# Editing an antibody against the ribonuclease P protein component

Target sequence: MQRTRQRLTRAHRLLRPQEYAAAMKGGPKSRDECFNAFAHANALNHGRIGLAVSRRVSLKAVVRNRIKRQVRESFRQHQALLAGLDVVVVAQARAAAVPRALIGLSLRTHWEHIAHRCKKS

Starting antibody Fv, heavy and light variable domains: VH: EVQLVQSGAEVKKPGESLKISCKGSGYNVTDYLTGWVRQMPGEGLEWLGIILLRASYIKYSPSFQGQVTISVDKSINTAYLHWSSLKASDTAMYFCARGRGSVKYGFDFGKSFAPWGQGTLVTVSS VL: EIQMTQSPSTLSASVGDRVTITCRASQSILDYLAWYQQKPGKAPKLLIYKASNLESGVPSRFSASGSGTEFTLTISGLQPDDFATYYCQQYLNFEIAFGQGTKVEIK

The predicted pose of the binder on its target:
């Protein structure tokens, strides 16, 4: 049986620059060679995701979009863990070269770190 | 202390199988990449493949795909290299090596390797 | 595939010399490059990771630099223990590639 994907709606996305800034300044950070992840608690009953995948990661739009999809898929699969958090993920250059399985490991590790630290406080 | 200890030297005939072990100590094999490299007499280093259990990830060199199998028995912290049918041209020194950094926390997904096993000399001759 | 080319293949040098080994990648590997030393009959030993970082226990006479496609390893004040074969290795992606090696010989 294939897994059913949970959809990310507009309500699950950070849309404004000030929402990105707030998430990046106010809470825990988690970093590795593929991603920097930032979070802060929100007043909602669900999580929200913001992405930054610049041309420094890849000049090819198809590559940047692949990375964005991988991050969104991982966020979608971890919505229960990330409920109540605004999360920003900034891709690093190595993300373009790393296999999907290891991207998945990186993102899951980041989700666990930021959720633990946000909910502990 | 972190160490990798490989099984001893072997003399084989063409067509025979081979299984080299690489026992790690001082670390958990599931949290680190393990790589296999060979070196034919007088020649350079050739990678054979890598394995990372934490990500369920195995990658073989295209030159050796289908000829070799890499596995890990986590209960005894040991990695294995298996050849199903040896040729004389498989005479070489075989090394295992650990990825330098743990992948448990997402740091250093690198395939720069430290430490290395001591090597296993395999001679394949008629 | 990313190909790694070392130069020179062999060099002769004396104790006290400064030697430089070059490694070139066929495409950018950022700074994901390692250098290894290997003596006959022994496993390779990691000297440098991430292009320029000395591994713990490596003498300070070893240094390295580079990024992108061109990298160098330098030994300042060559010692008898340094006569060995040196390999570069890219690890940006998970298709490992070694250079062909540089043998550093006496004289």
């Amino acid at each position: 049986m294939q897994r059913t994907r949970q959809r990310l709606t507009r309500a699950h996305r950070l849309l404004r620059p000030q929402e990105y800034a707030a998430a990046m300044k106010g809470g825990p950070k988690s970093r590795d060679e593929c991603f920097n992840a930032f979070a802060h608690a929100n007043a909602l009953n669900h999580g929200r995701i913001g992405l930054a995948v610049s041309r420094r990661v890849s000049l090819k739009a198809v590559v940047r979009n692949r990375i964005k999809r991988q991050v969104r898929e991982s966020f979608r699969q971890h919505q229960a863990l990330l409920a109540g958090l605004d999360v920003v993920v900034v891709a690093q250059a190595r993300a373009a070269a790393v296999p999907r399985a290891l991207i998945g490991l990186s993102l899951r590790t980041h989700w666990e770190h930021i959720a633990h630290r946000c909910k502990k406080s | 202390e972190v160490q990798l200890v490989q099984s001893g030297a072997e003399v084989k005939k063409p067509g025979e199988s081979l299984k080299i072990s690489c026992k790690g100590s001082g670390y958990n094999v599931t949290d680190y990449l393990t790589g296999w490299v060979r070196q034919m007499p007088g020649e350079g280093l050739e990678w054979l493949g890598i394995i990372l259990l934490r990500a369920s990830y195995i990658k073989y060199s295209p030159s050796f795909q289908g000829q070799v199998t890499i596995s890990v028995d986590k209960s005894i912290n040991t990695a294995y290299l298996h050849w199903s049918s040896l040729k004389a041209s498989d005479t070489a020194m075989y090394f295992c090596a650990r990825g330098r950094g743990s992948v448990k926390y997402g740091f250093d997904f690198g395939k720069s390797f430290a430490p290395w096993g001591q090597g296993t000399l395999v001679t394949v001759s008629s | 595939e990313i190909q790694m080319t070392q130069s020179p293949s062999t060099l002769s040098a004396s104790v006290g010399d400064r030697v430089t080994i070059t490694c070139r990648a066929s495409q950018s590997i950022l700074d994901y490059l390692a250098w290894y030393q290997q003596k006959p009959g022994k496993a390779p030993k990691l000297l440098i990771y991430k292009a320029s970082n000395l591994e713990s226990g490596v003498p300070s006479r070893f240094s390295a630099s580079g990024s992108g496609t061109e990298f160098t390893l330098t030994i300042s004040g060559l010692q008898p223990d340094d006569f060995a074969t040196y390999y570069c290795q890219q690890y940006l992606n998970f298709e490992i590639a070694f250079g062909q090696g540089t043998k550093v010989e006496i004289k």

The target is the ribonuclease P protein component from Pseudomonadota. Its binding site includes a charged stretch (R31 on a strand, D32 and E33 in a loop), helical A93, R94 and A97, loop residues V98 and P99, and a helix face bearing A101, L102, L105, S106, R108 and T109.

Binder residues are marked heavy or light, and unmarked residues belong to the target. Numbering runs sequentially along each chain, not by an antibody scheme. Every outcome is computed from a predicted structure of the interface; nothing is measured. Each variant is built on and compared with the incumbent, the best design so far.

## Variant 1

Does heavy Y57V + light L30W + light L92M weaken or strengthen association with the target?

Prediction: It weakens it greatly. In the incumbent, heavy Y57 rests on P99, light L30 grazes A93, and light L92 contacts A97 and makes a backbone hydrogen bond to R94. The variant has no reliable placement on the target, and the three edits cannot be judged separately.

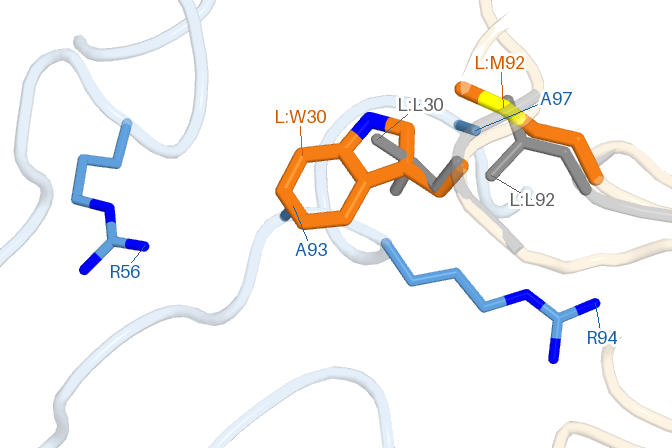
Light L30W + light L92M, overlaid on the earlier pose near R56, A93, R94 and A97, with old side chains gray, new ones orange and target residues blue. The close-ups each come from a single predicted structure, whose polar contacts are dashed; the description keeps to bonds found in a majority of the models.

## Variant 2

What binding outcome is expected for heavy Y57S relative to the incumbent?

Prediction: Likely severely impaired. Heavy Y57, in CDR-H2, lies against P99, and with serine the complex cannot be modelled confidently. Aromatic rings pair well with proline, and a small polar side chain probably cannot replace that surface.

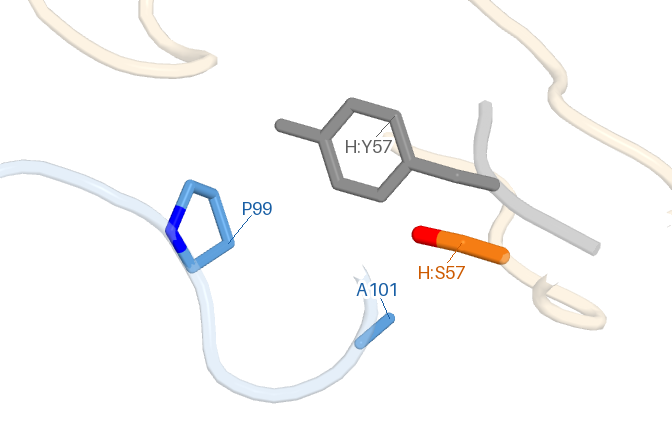
Heavy Y57S beside target P99 and A101.

## Variant 3

Would heavy D108N make the binder better?

Prediction: Probably not; it looks about the same. Heavy D108, in CDR-H3, sits near the similarly negative E33, whereas neutral asparagine only brushes D32 and E33. Heavy F107 also gains contact with L102 and a backbone-to-backbone hydrogen bond with E33. These changes look helpful, so they do not explain the flat result. The edit is not kept.

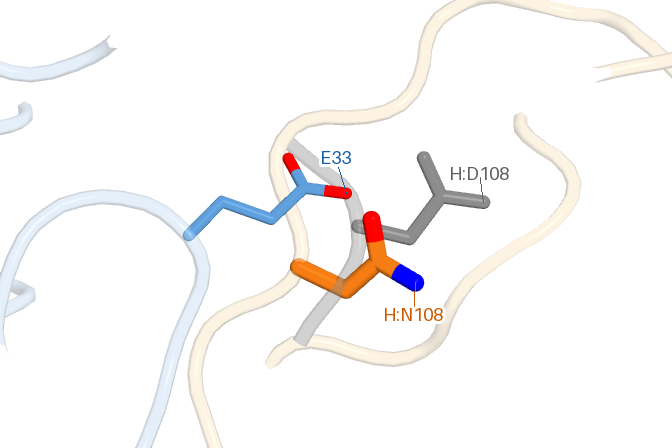
Heavy D108N beside target E33.

## Variant 4

How does light L92D change binding to the target?

Prediction: It erodes binding sharply. This CDR-L3 leucine touches A97 and makes a backbone hydrogen bond to R94; the aspartate variant finds no dependable pose. An acid near R94 might seem attractive, but the position probably needs a nonpolar side chain against A97.

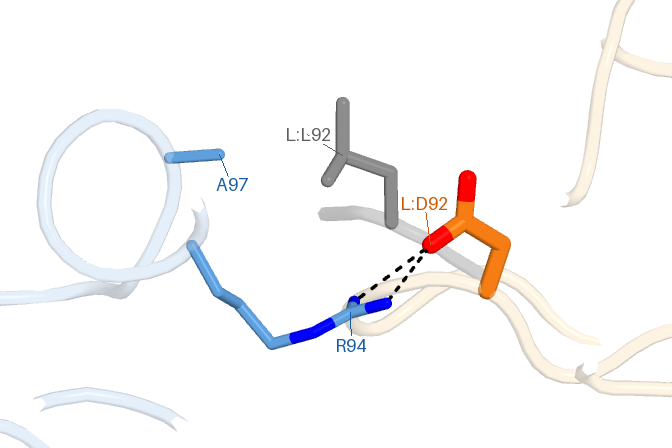
Light L92D beside target R94 and A97.

## Variant 5

Is heavy L52E + heavy Y105F + light N93T deleterious to binding?

Prediction: Yes, strongly. Beforehand, heavy L52 skims L102 and L105, heavy Y105 leans on H113, and light N93 just reaches A97. Afterward, the binding position is uncertain. Placing a charge beside two target leucines may be costly, but no edit is isolated.

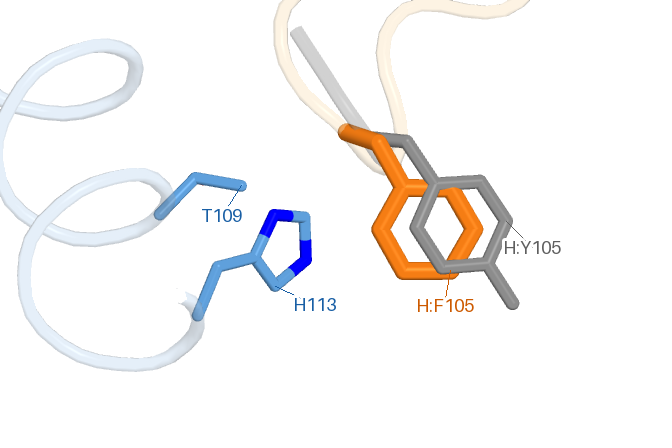
Heavy Y105F beside target T109 and H113.

## Variant 6

Does heavy N28S + heavy L33F + heavy V103Y weaken or strengthen association?

Prediction: It strengthens it. In CDR-H1, heavy position 28 has no lasting contact either way, while heavy F33 newly grazes L102. In CDR-H3, heavy Y103 keeps valine's contact with L105 and extends to T109. Light Y91 loses its backbone hydrogen bond to R94, and light L92 its contact with A97. Broader aromatic coverage of the helix may outweigh those losses, though the credit belongs to the set. All three edits enter the incumbent.

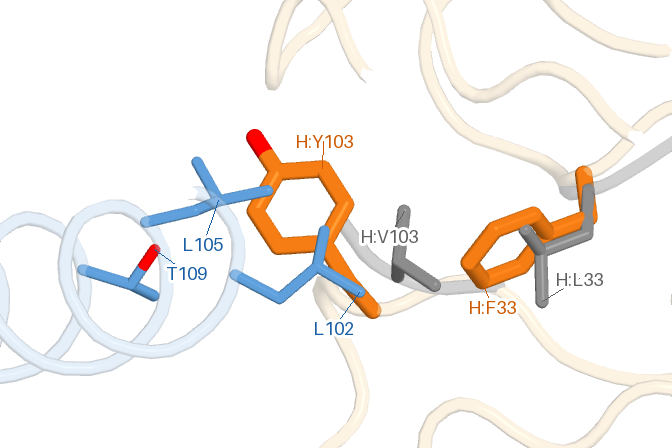
Heavy V103Y + heavy L33F beside target L102, L105 and T109.

## Variant 7

How is heavy G106T expected to compare with the incumbent?

Prediction: Binding is likely much impaired. Neither residue makes steady contact with the target, yet the pose shifts. Heavy A55 leaves L105, heavy D108 moves away from E33, and heavy F109 meets L102. Glycine may permit a CDR-H3 shape that branched threonine resists.

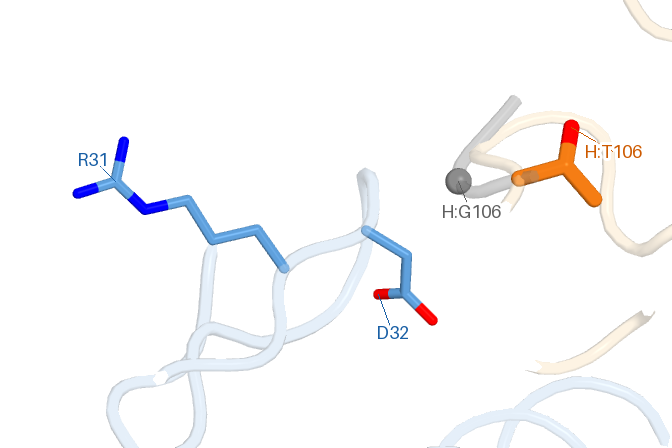
Heavy G106T near target R31 and D32.

## Variant 8

Would heavy Y103L + heavy K111R + light F94M make the binder better?

Prediction: Probably not; it looks far worse. Heavy L103 retains L105 but loses T109. Heavy R111, like the lysine, holds a positive charge near R94. Light M94 preserves contact with P99 and L102, and heavy F109 gains L102. Reduced helix coverage is a plausible cause, but any of the edits could contribute.

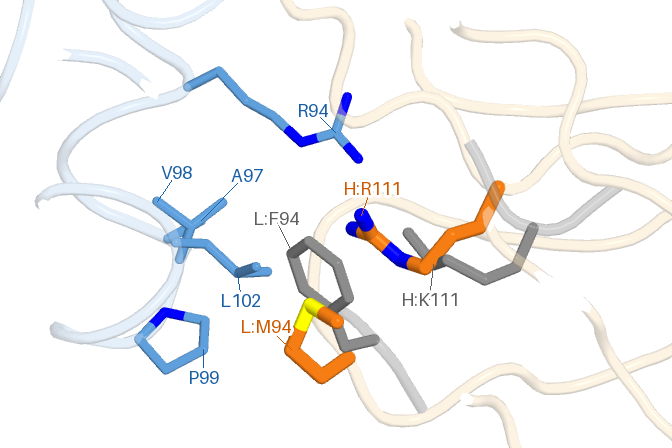
Light F94M + heavy K111R near target R94, A97, V98, P99 and L102.

## Variant 9

What does heavy R54K + heavy Y103N + light N93M do to binding?

Prediction: It erodes binding severely. Heavy R54 lies against L105, which lysine hardly reaches, and heavy N103 gives up both L105 and T109. Light M93 adds contact with A97, while backbone hydrogen bonds appear from heavy F107 to D32 and E33 and from heavy F109 to E33. These additions apparently cannot offset the thinner packing on the helix.

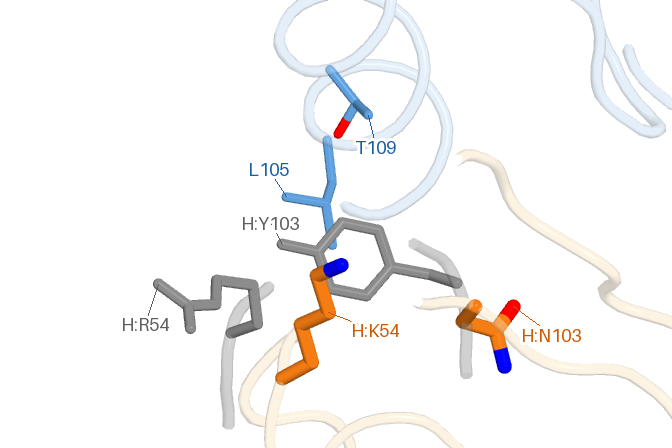
Heavy R54K + heavy Y103N beside target L105 and T109.

## Variant 10

Is heavy K111G deleterious to binding?

Prediction: No; it is advantageous. Heavy K111, in CDR-H3, puts a positive charge near R94, whereas glycine makes no persistent contact. Heavy Y103 gains a hydrogen bond to D32 and packing against D32 and S106, while heavy Y57 loses L102. Relief of repulsion is a likely reason, perhaps helped by a more flexible loop. This variant becomes the incumbent.

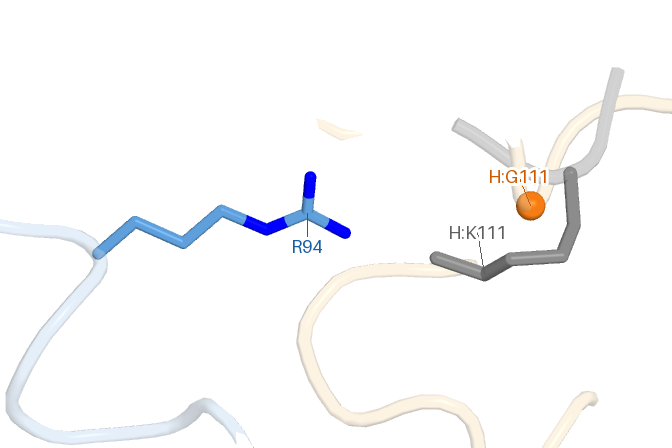
Heavy K111G near target R94.

## Variant 11

Does heavy L52A + light Y32L + light F94T weaken or strengthen association?

Prediction: It weakens it. Heavy A52 loses a faint contact with L102. Light L32 keeps R94 but lacks tyrosine's hydrogen bond and packing with E33. Light T94 keeps P99 but releases R94 and L102. Heavy Y103 also parts from D32 and S106, although heavy F109 reaches D32 and E33 and light N93 gains a backbone hydrogen bond with A97. The lost bond to E33 may matter, but it is not tested alone.

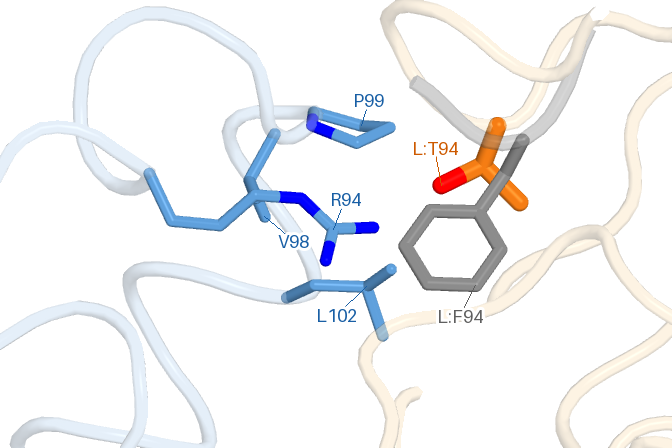
Light F94T beside target R94, V98, P99 and L102.

## Variant 12

What outcome is expected for heavy A55W + heavy F107L + light Y32Q?

Prediction: Binding is likely far below the incumbent's. Heavy A55 fits against L105, heavy F107 spans R31, D32, T109, H110 and H113, and light Y32 engages E33 and R94. The variant yields no trustworthy pose. Crowding by tryptophan and the loss of two aromatic surfaces are both possible causes.

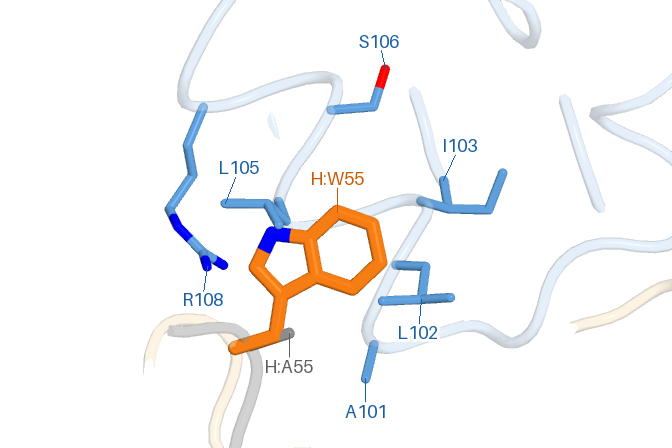
Heavy A55W, overlaid on the earlier pose near target A101, L102, L105 and R108.

## Variant 13

Would heavy Y57I make the binder better?

Prediction: Probably not; it looks much worse. Tyrosine covers P99 and A101, whereas isoleucine merely brushes L105 in a shifted pose. Heavy F33 slides from L102 to L105, heavy R54 leaves L105, and heavy Y103 trades its hydrogen bond to D32 for contacts with E112 and H113. Together with the serine result, this suggests that the flat ring helps position the binder and that hydrophobicity alone is insufficient.

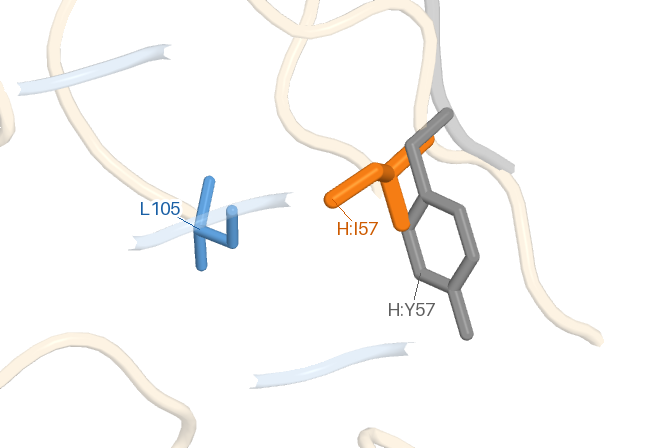
Heavy Y57I near target L105, with the old binder overlaid on the new pose.

## Variant 14

How does light F94A change binding?

Prediction: It boosts binding. This CDR-L3 phenylalanine contacts R94, P99 and L102, while alanine retains only P99. Heavy Y103 also loses D32 and S106, so the contacts do not explain the gain. Similar losses accompany the threonine in variant 11, hinting that they are not what sets that design back. The edit joins the incumbent.

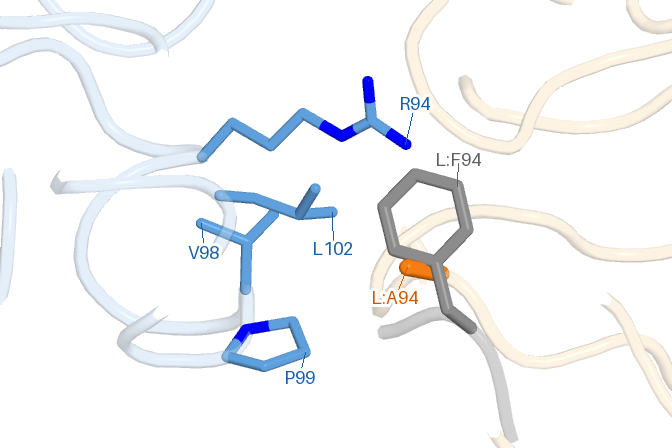
Light F94A beside target R94, V98, P99 and L102.

## Variant 15

Is light L92I deleterious to binding?

Prediction: No, it is roughly neutral. Isoleucine preserves both the backbone hydrogen bond to R94 and the packing against A97. Unlike aspartate, it seems to offer an equivalent nonpolar surface. The incumbent keeps leucine.

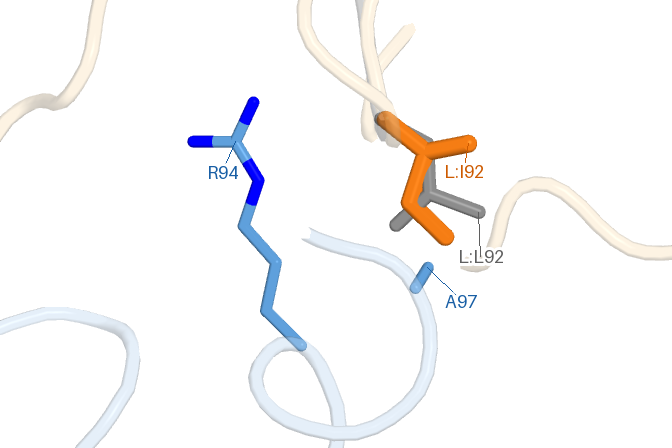
Light L92I beside target R94 and A97.

## The resulting design

The best design carries heavy N28S + heavy L33F + heavy V103Y + heavy K111G + light F94A. It is predicted to bind far better than the starting antibody, and its interface is modelled with confidence.

Final sequence: VH: EVQLVQSGAEVKKPGESLKISCKGSGYSVTDYFTGWVRQMPGEGLEWLGIILLRASYIKYSPSFQGQVTISVDKSINTAYLHWSSLKASDTAMYFCARGRGSYKYGFDFGGSFAPWGQGTLVTVSS VL: EIQMTQSPSTLSASVGDRVTITCRASQSILDYLAWYQQKPGKAPKLLIYKASNLESGVPSRFSASGSGTEFTLTISGLQPDDFATYYCQQYLNAEIAFGQGTKVEIK

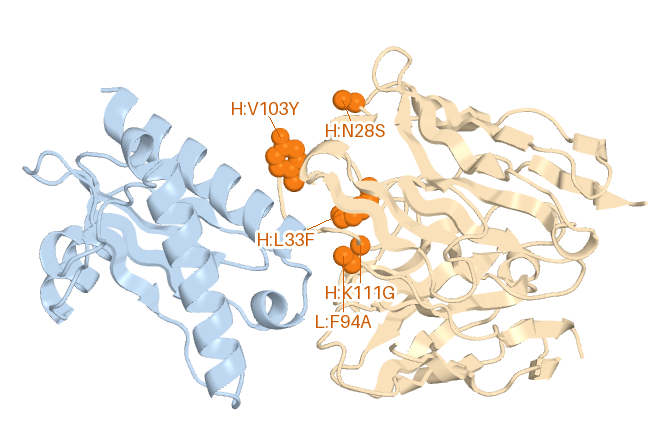
The whole final complex, with the target pale blue, the binder pale orange and side chains that differ from the start as orange spheres.

## What this target wants

The predictions favor broad packing along the target's nonpolar helix face: heavy F33 on L102, heavy R54 and heavy A55 on L105, and heavy Y103 across L105 and T109. Large aromatics appear to suit heavy positions 33 and 103, though that evidence comes from combined edits. Single edits support tyrosine at heavy position 57, against P99 and A101.

Around R94 and A97, the models favor leucine or isoleucine at light position 92, with backbone hydrogen bonds from it and light Y91 to R94. Light L30 covers A93, and a small alanine at light position 94 suffices beside P99. At the charged stretch, the best model has heavy F107 against R31 and D32, light Y32 spanning E33 and R94, and light K50 in a salt bridge with E33; heavy F109 meets S106.

Glycine is favored at heavy positions 106 and 111, while neutralizing heavy D108 brings no predicted benefit. The predictions argue against a positive charge at heavy position 111, an acid at light position 92, a small or aliphatic replacement for heavy Y57, and edit combinations that strip packing from L105 and T109.